User: The target is a DUF5615 family PIN-like protein from Methanothrix.

Target sequence: MRLLADENVPIKAIELLRKMGYDVLSISESTPQACDRDIMMLAEREGRILLTFDKDFGELAFNSITKPSCGIILFRIPLRSADYIALFIAGIIESGCDWPGNFAVVEPGRIRLRKL

Starting minibinder: MIKEKIKKAKEEFDKLKSKIADENKIMYNFIRSQFIRLLKGENYDKKFHITAVEFIMEQIEILENLVVDDEEVKKFLEKLKKDLEKIKKEKEKQ

Here is the predicted structure of the unmutated complex.
């Protein structure tokens, strides 16, 4: 599974995901000034599931003429510590949901999928 | 020793699988995966290990609130939270 972490995903989460064996591209490590449109195009081009805290990706994805085929996961969780966020993201990725073709909203105790 | 206590707590949690309604299976499996990762975390530093135990306790509380009509399951989850609190305190003293 190939992932793209937007700028707000803590390095601790990226490190944990990589240690679990996932191929993670980090915007903060590669192109930290990329706009949301560029980030989404990169995820689509490389077949990566986008991990984000920015709800604006939903509007961008659903308003696109060509709907993205990659998955987008919007985390709406308490932004406590980097450790907390890392544990949450890792558990969601391990959950085995079918992310491609879906816009997912993840909240404590709830995952909502909307087909793109 | 702490690892064995966590393993026992996971084994107790595993016994709930057949009692969890389908609508709550995602949350149940999310918690179970956290136990598995914690048990596999060979090089977790002390702080991260404690946070992982606390995280499991919080997710169990969320599940407890989702199973409001099942008093037997709620009591089981409450006991499990108490066991994890003891494990957390033991880890804090290492």
């Amino acid at each position: 599974m190939r992932l793209l972490a937007d700028e707000n995903v803590p390095i601790k989460a990226i490190e944990l995901l990589r240690k679990m064996g996932y191929d993670v591209l980090s915007i903060s490590e590669s192109t930290p000034q990329a706009c949301d449109r560029d980030i989404m195009m990169l995820a689509e081009r490389e077949g990566r599931i986008l991990l984000t805290f920015d709800k604006d990706f939903g509007e961008l994805a659903f308003n696109s003429i060509t709907k993205p085929s990659c998955g987008i996961i919007l985390f709406r969780i308490p932004l406590r510590s980097a450790d907390y966020i890392a544990l949450f993201i890792a558990g969601i990725i391990e959950s085995g949901c079918d992310w491609p073709g879906n816009f997912a909203v993840v909240e404590p105790g709830r995952i909502r999928l909307r087909k793109l | 020793m702490i690892k064995e206590k966590i393993k026992k707590a996971k084994e107790e949690f595993d016994k709930l699988k057949s009692k969890i309604a389908d609508e709550n299976k995602i949350m149940y499996n999310f918690i179970r995966s956290q136990f598995i990762r914690l048990l596999k975390g060979e090089n977790y530093d002390k702080k991260f290990h404690i946070t992982a135990v606390e995280f499991i306790m919080e997710q169990i509380e969320i599940l407890e609130n989702l199973v409001v009509d099942d008093e037997e399951v709620k009591k089981f989850l409450e006991k499990l939270k108490k066991d994890l609190e003891k494990i957390k305190k033991e880890k804090e003293k290492q």

All structures and binding outcomes here are computed predictions, not measurements.

What is the binder mutation F48Y likely to do to binding?

Advisor: Likely diminish it greatly, so the starting design remains the current lead. F48, in the binder's third helix, rests against target K12, D83 and L87. Tyrosine adds only a hydroxyl, yet the mutant cannot be placed reliably on the target. The site may have no room or partner for that polar group.

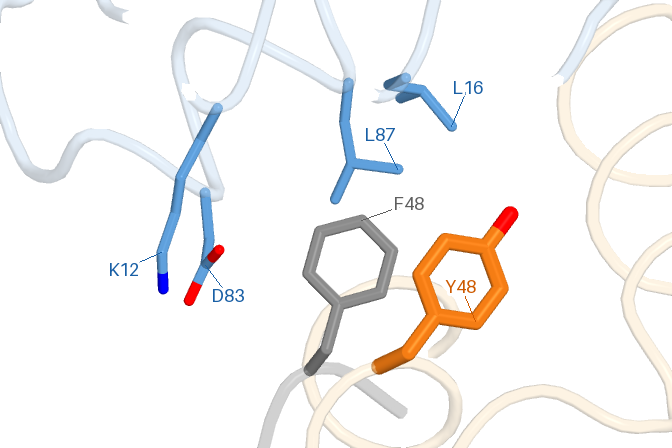
F48Y beside target K12, L16, D83 and L87, with the old side chain gray, the new one orange and target residues blue. The close-ups each come from a single predicted structure, whose polar contacts are dashed; the discussion ignores those that don't recur across predictions.

User: Does combining I26F, R37F, F48R and E58V sacrifice binding strength?

Advisor: Yes, a large loss is predicted, with no dependable binding pose. In the binder's second helix, I26 only grazes target I111, but R37 lies against target L16 and A90 and forms a salt bridge with target E94. Binder E58 forms another with target R80. Removing both bridges while putting a charge in place of the F48 ring is plausibly costly, though no single mutation can be blamed.

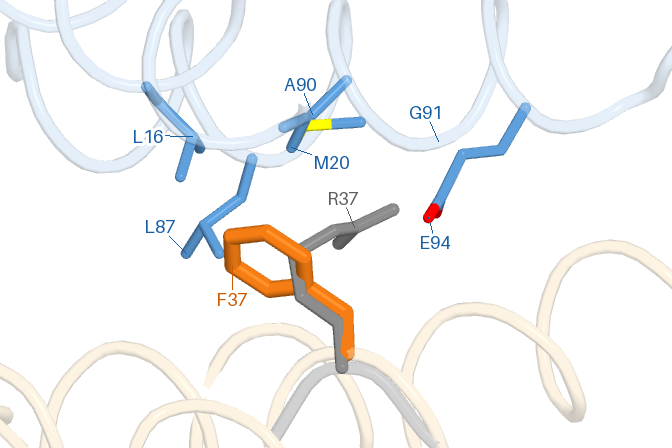
R37F, with the mutant overlaid on the earlier design's pose, near target L16, M20, L87, A90, G91 and E94.

User: Is the binder worse than the current lead after N43K, A52L, F55M and E58P?

Advisor: Yes, it is predicted to bind worse. Binder loop position 43 stays off the target. L52 still meets target L87, and M55 keeps the phenylalanine's neighbors, target Y84, L87 and F88. P58, however, gives up the bridge to target R80 and may distort the third helix. Despite new contacts with target S95 and C97, binder R37 loses target A90 and binder F48 loses target K12.

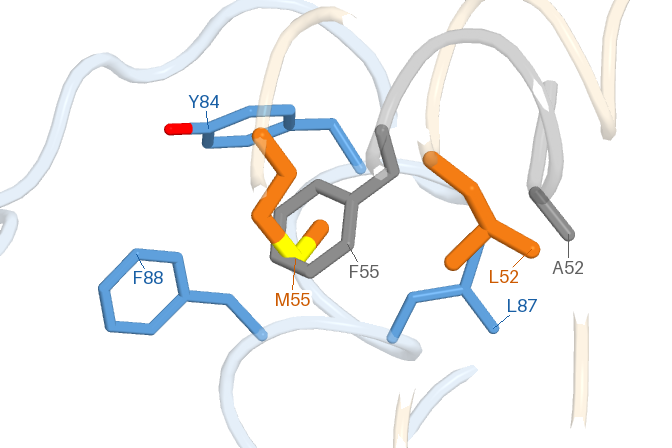
F55M and A52L alongside target Y84, L87 and F88.

User: What happens to binding in the E58G mutant?

Advisor: It likely goes down. Glycine cannot reach target R80, so the salt bridge disappears, and binder F48 also slips from target K12. This single mutation suggests that the acid is useful, although glycine's tendency to loosen helices could contribute.

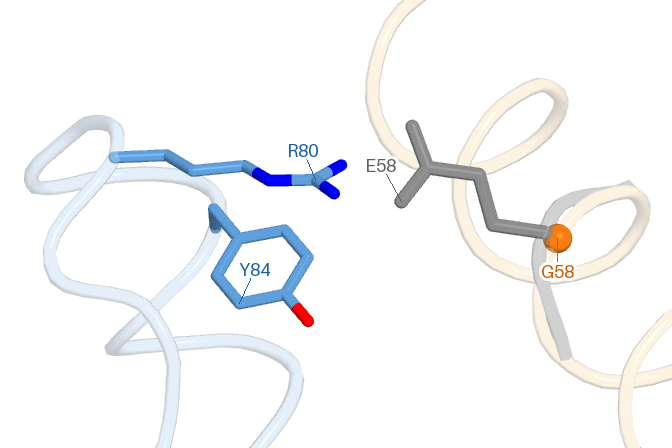
E58G near target R80 and Y84.

User: Report the expected binding outcome of Q34N relative to the current lead.

Advisor: Likely improved, and this mutant becomes the current lead. Q34, in the binder's second helix, hydrogen-bonds to the backbone of target L87, whereas the shorter asparagine only brushes target L87 and G91. Those contacts don't explain the gain. Perhaps a smaller side chain lets the helix settle more comfortably.

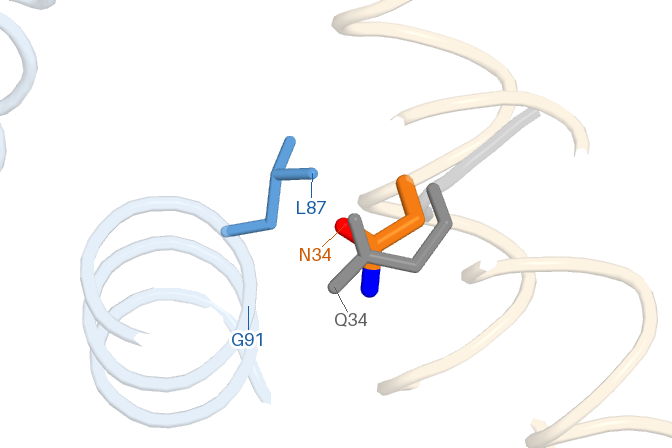
Q34N next to target L87 and G91.

User: What are R37Y, T51K and Q59I together likely to do to binding?

Advisor: Likely diminish it sharply. Binder Y37 keeps contact with target L16 and M20, but lacks the arginine's salt bridge to target E94 and hydrogen bond to the target A90 backbone. I59 loses a faint touch on target Y84 and F88, and binder F48 leaves target K12. Two new salt bridges, binder K51 to target D83 and binder K40 to target E94, apparently fail to compensate.

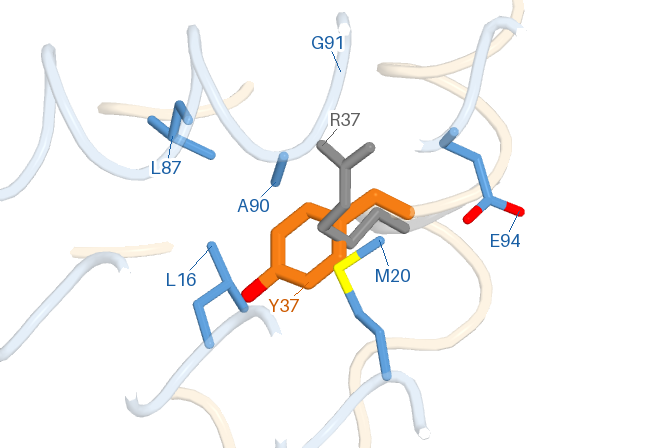
R37Y among target L16, M20, L87, A90, G91 and E94.

User: Does M27Q sacrifice binding strength?

Advisor: No, predicted strength is about the same, and the current lead stays. M27, in the binder's second helix, sits against G109 in a target loop. Glutamine keeps that contact and adds a hydrogen bond to the glycine's backbone, perhaps gaining about as much as it pays to shed water.

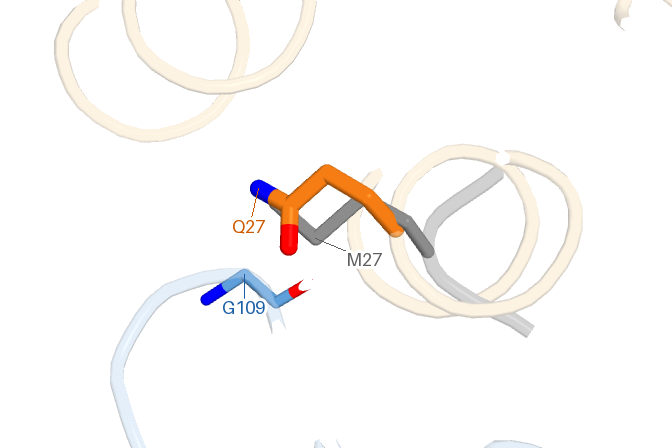
M27Q beside target G109.

User: Is the binder worse than the current lead after M27H, S33H, A52N and E58D?

Advisor: Yes, it is predicted to bind far worse. Binder H27 and N52 still meet target G109 and L87, respectively. H33 adds a hydrogen bond to the target E94 backbone, while D58 keeps the bridge to target R80 and gains a hydrogen bond to target Y84. Only binder F48's contact with target K12 is lost, so the contacts explain little. Bulk at 33 or a polar group beside the leucine might be responsible.

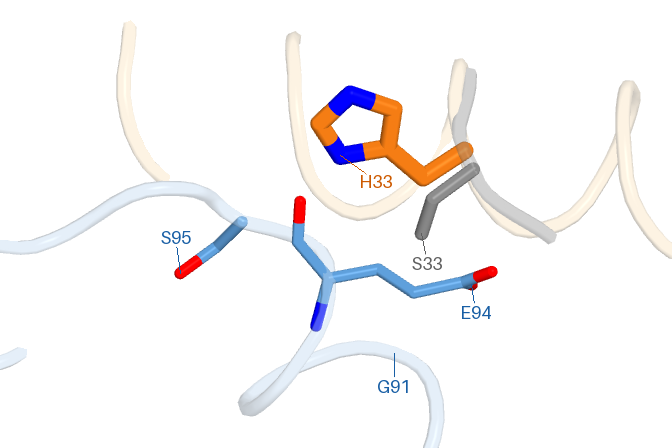
S33H near target G91, E94 and S95.

User: What happens to binding with S33R alone?

Advisor: It likely goes down steeply. The binder's small S33 lies against target E94. Arginine reaches target E94 and S95 but forms no salt bridge. Although binder T51 gains contact with target D83, binder I26, M27 and F48 lose target I111, G109 and K12, respectively. Such scattered losses suggest that the long side chain shifts the whole binder.

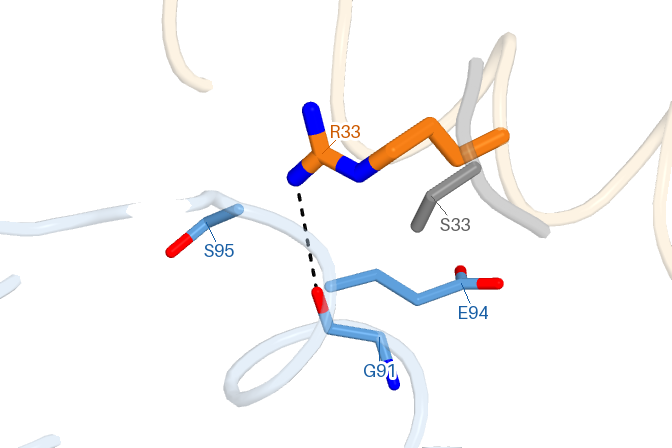
S33R near target G91, E94 and S95.

User: Report the expected outcome of S33L, R37S, F48M and T51I relative to the current lead.

Advisor: Likely impaired by a wide margin. Binder L33 moves from target E94 to S95, and S37 is too short to retain any of the arginine's contacts. M48 keeps target L87 but trades K12 and D83 for L16, while I51 leans on target D83. Altering both R37 and F48 probably removes important support, though the four effects can't be separated.

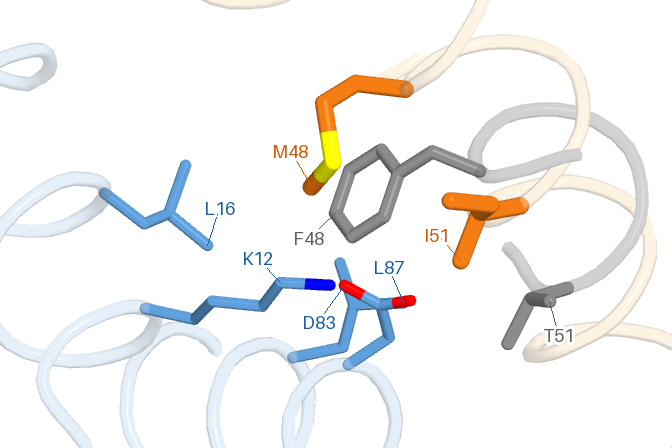
F48M and T51I with target K12, L16, D83 and L87.

User: What are M27Q, E58D and L66K together likely to do to binding?

Advisor: Likely enhance it, and all three carry forward into the current lead. Binder D58 keeps the bridge to target R80 and also touches and hydrogen-bonds to target Y84. In the same helix, K66 hydrogen-bonds to the backbone of target G109, which leucine only skimmed, and T51 settles against target D83, Y84 and L87. Q27 hardly reaches that glycine now. Since M27Q alone is neutral, the other two are plausible contributors.

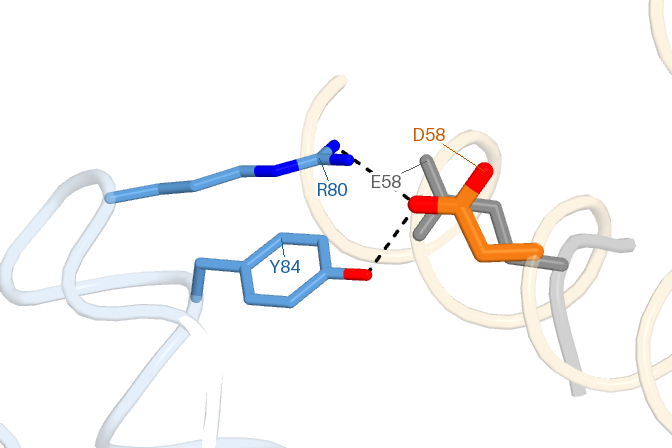
E58D with target R80 and Y84.

User: Does combining S33T, F55I and D58L sacrifice binding strength?

Advisor: Yes, heavily, according to the prediction. Binder T33 sits closer to target E94, but I55 loses the phenylalanine's contact with target F88, and L58 can make neither the bridge to target R80 nor the hydrogen bond to target Y84. Binder D45 also approaches the like-charged target D83. Any of these last three changes could outweigh the new contacts with target P108 and G109.

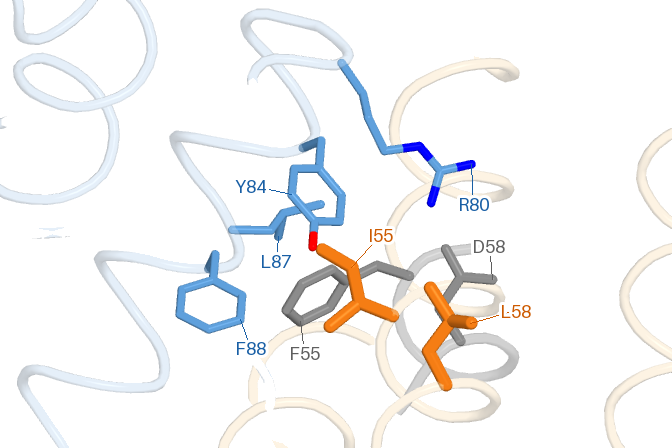
F55I and D58L facing target R80, Y84, L87 and F88.

User: Is the binder worse than the current lead after I26P?

Advisor: No, it is predicted to bind about the same, and the mutation is not kept. Neither residue makes lasting contact with the target here. Proline often disrupts helices, but position 26 may be early enough in the binder's second helix to tolerate it.

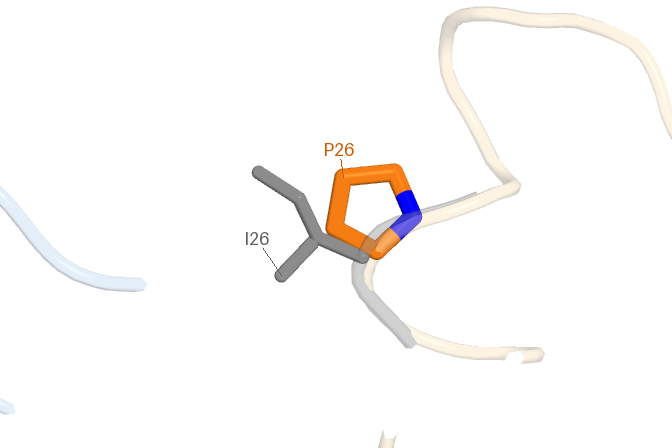
I26P, with no target residue near enough to draw.

User: What happens to binding in the D45N mutant?

Advisor: It likely falls a long way. D45, in a binder loop, only just reaches target K12, and asparagine loses even that. Binder R37 loses target M20 and a hydrogen bond to the target L87 backbone, while binder I26 and Q27 gain contacts with target I111 and G109. So faint an original contact hardly explains the drop. The negative charge may attract the lysine from a distance or help shape the loop.

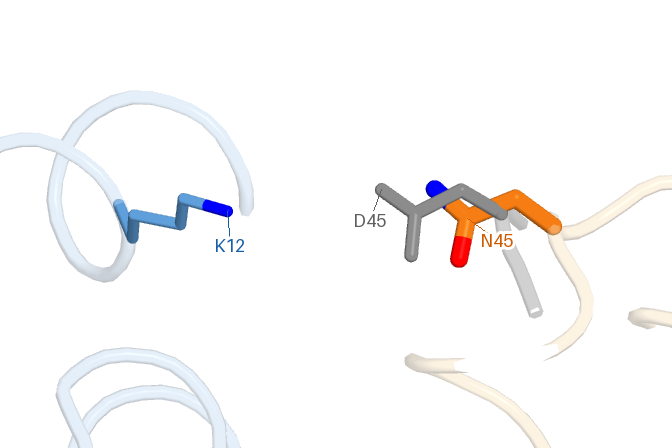
D45N near target K12.

User: Report the expected binding outcome of D58E relative to the current lead.

Advisor: Likely impaired. Glutamate preserves the bridge to target R80 but loses aspartate's hydrogen bond and close fit with target Y84, and binder T51 loses that tyrosine too. With the charge unchanged, the inference is that the shorter acid engages the tyrosine better in this setting.

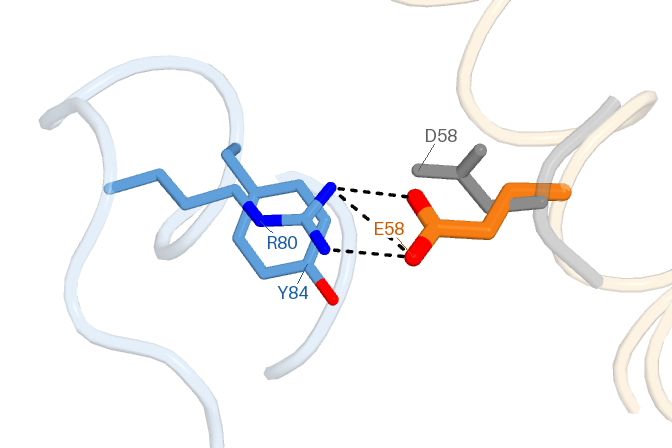
D58E beside target R80 and Y84.

User: What are F30M, L39A, D58E and Q59H together likely to do to binding?

Advisor: Likely enhance it, making this mutant the current lead. Binder M30 keeps target G91 and I92 but releases F88. H59 now lies against that target phenylalanine and P108, where glutamine made only glancing contact. Position 39 stays off the target. E58 bonds to both target R80 and Y84 this time, binder N29 hydrogen-bonds to the target S95 backbone, and binder I26 meets target C97. Since D58E alone is unfavorable, the gain presumably depends on its companions.

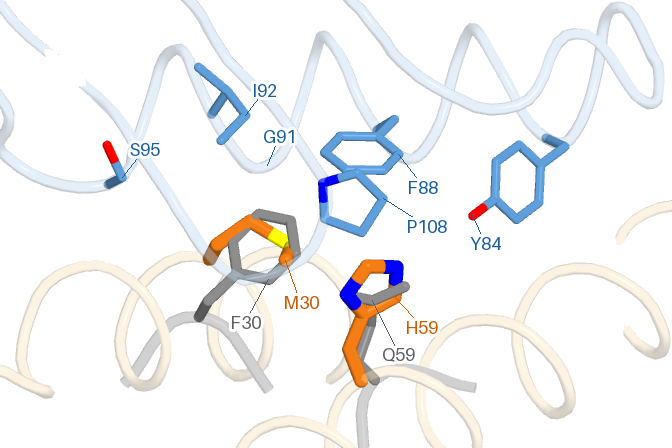
F30M and Q59H among target Y84, F88, G91, I92, S95 and P108.

User: Does combining I26M, R37S and D45Q sacrifice binding strength?

Advisor: Yes, predicted strength drops. Binder M26 reaches target I111 as well as C97, but S37 gives up target M20 and the bridge to target E94, and Q45 loses the slight touch on target K12. Binder S33 also loses its hydrogen bond to target E94. The changes at 37 and 45 are the likelier causes, although neither is isolated.

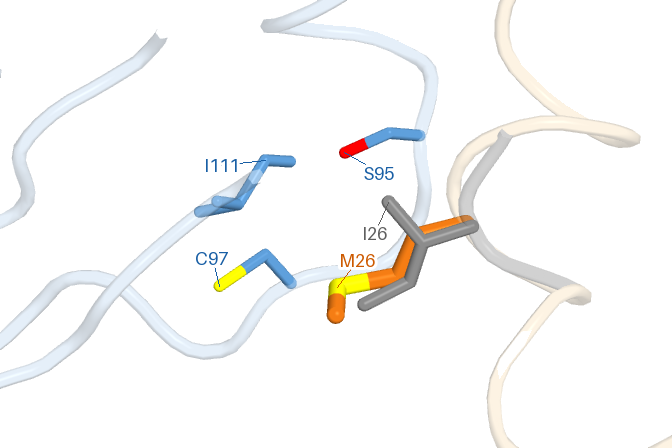
I26M near target S95, C97 and I111.

User: Which design is best overall, and what does this target want from a binder?

Advisor: The current lead is best, and is predicted to bind far better than the start. It carries M27Q, F30M, Q34N, L39A, Q59H and L66K, with position 58 back to glutamate.

Final sequence: MIKEKIKKAKEEFDKLKSKIADENKIQYNMIRSNFIRLAKGENYDKKFHITAVEFIMEHIEILENKVVDDEEVKKFLEKLKKDLEKIKKEKEKQ

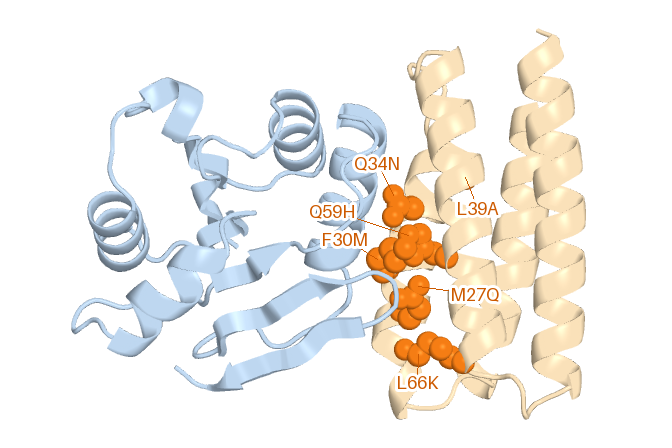
The final complex, with the target pale blue, the binder pale orange and side chains that differ from the start as orange spheres.

The predictions favor a nonpolar center built from two binder helices. F48, A52 and F55 gather around target L87, with F55 also covering target Y84 and F88, while M30 covers target G91 and I92. Beside them, short N34 suits the target L87 backbone, and H59 lies against target F88 and P108.

Around that center, they favor binder R37 paired with target E94, aspartate retained at binder position 45, and an acid at 58 facing target R80, ideally also bonding to target Y84. Binder N29 and K66 add hydrogen bonds to the target backbone at S95 and G109.

Binder positions 26 and 27 appear more forgiving. The predictions argue against tyrosine at 48, enlarging S33 and removing the charges at 37, 45 or 58, though the evidence at 37 comes only from combined mutations.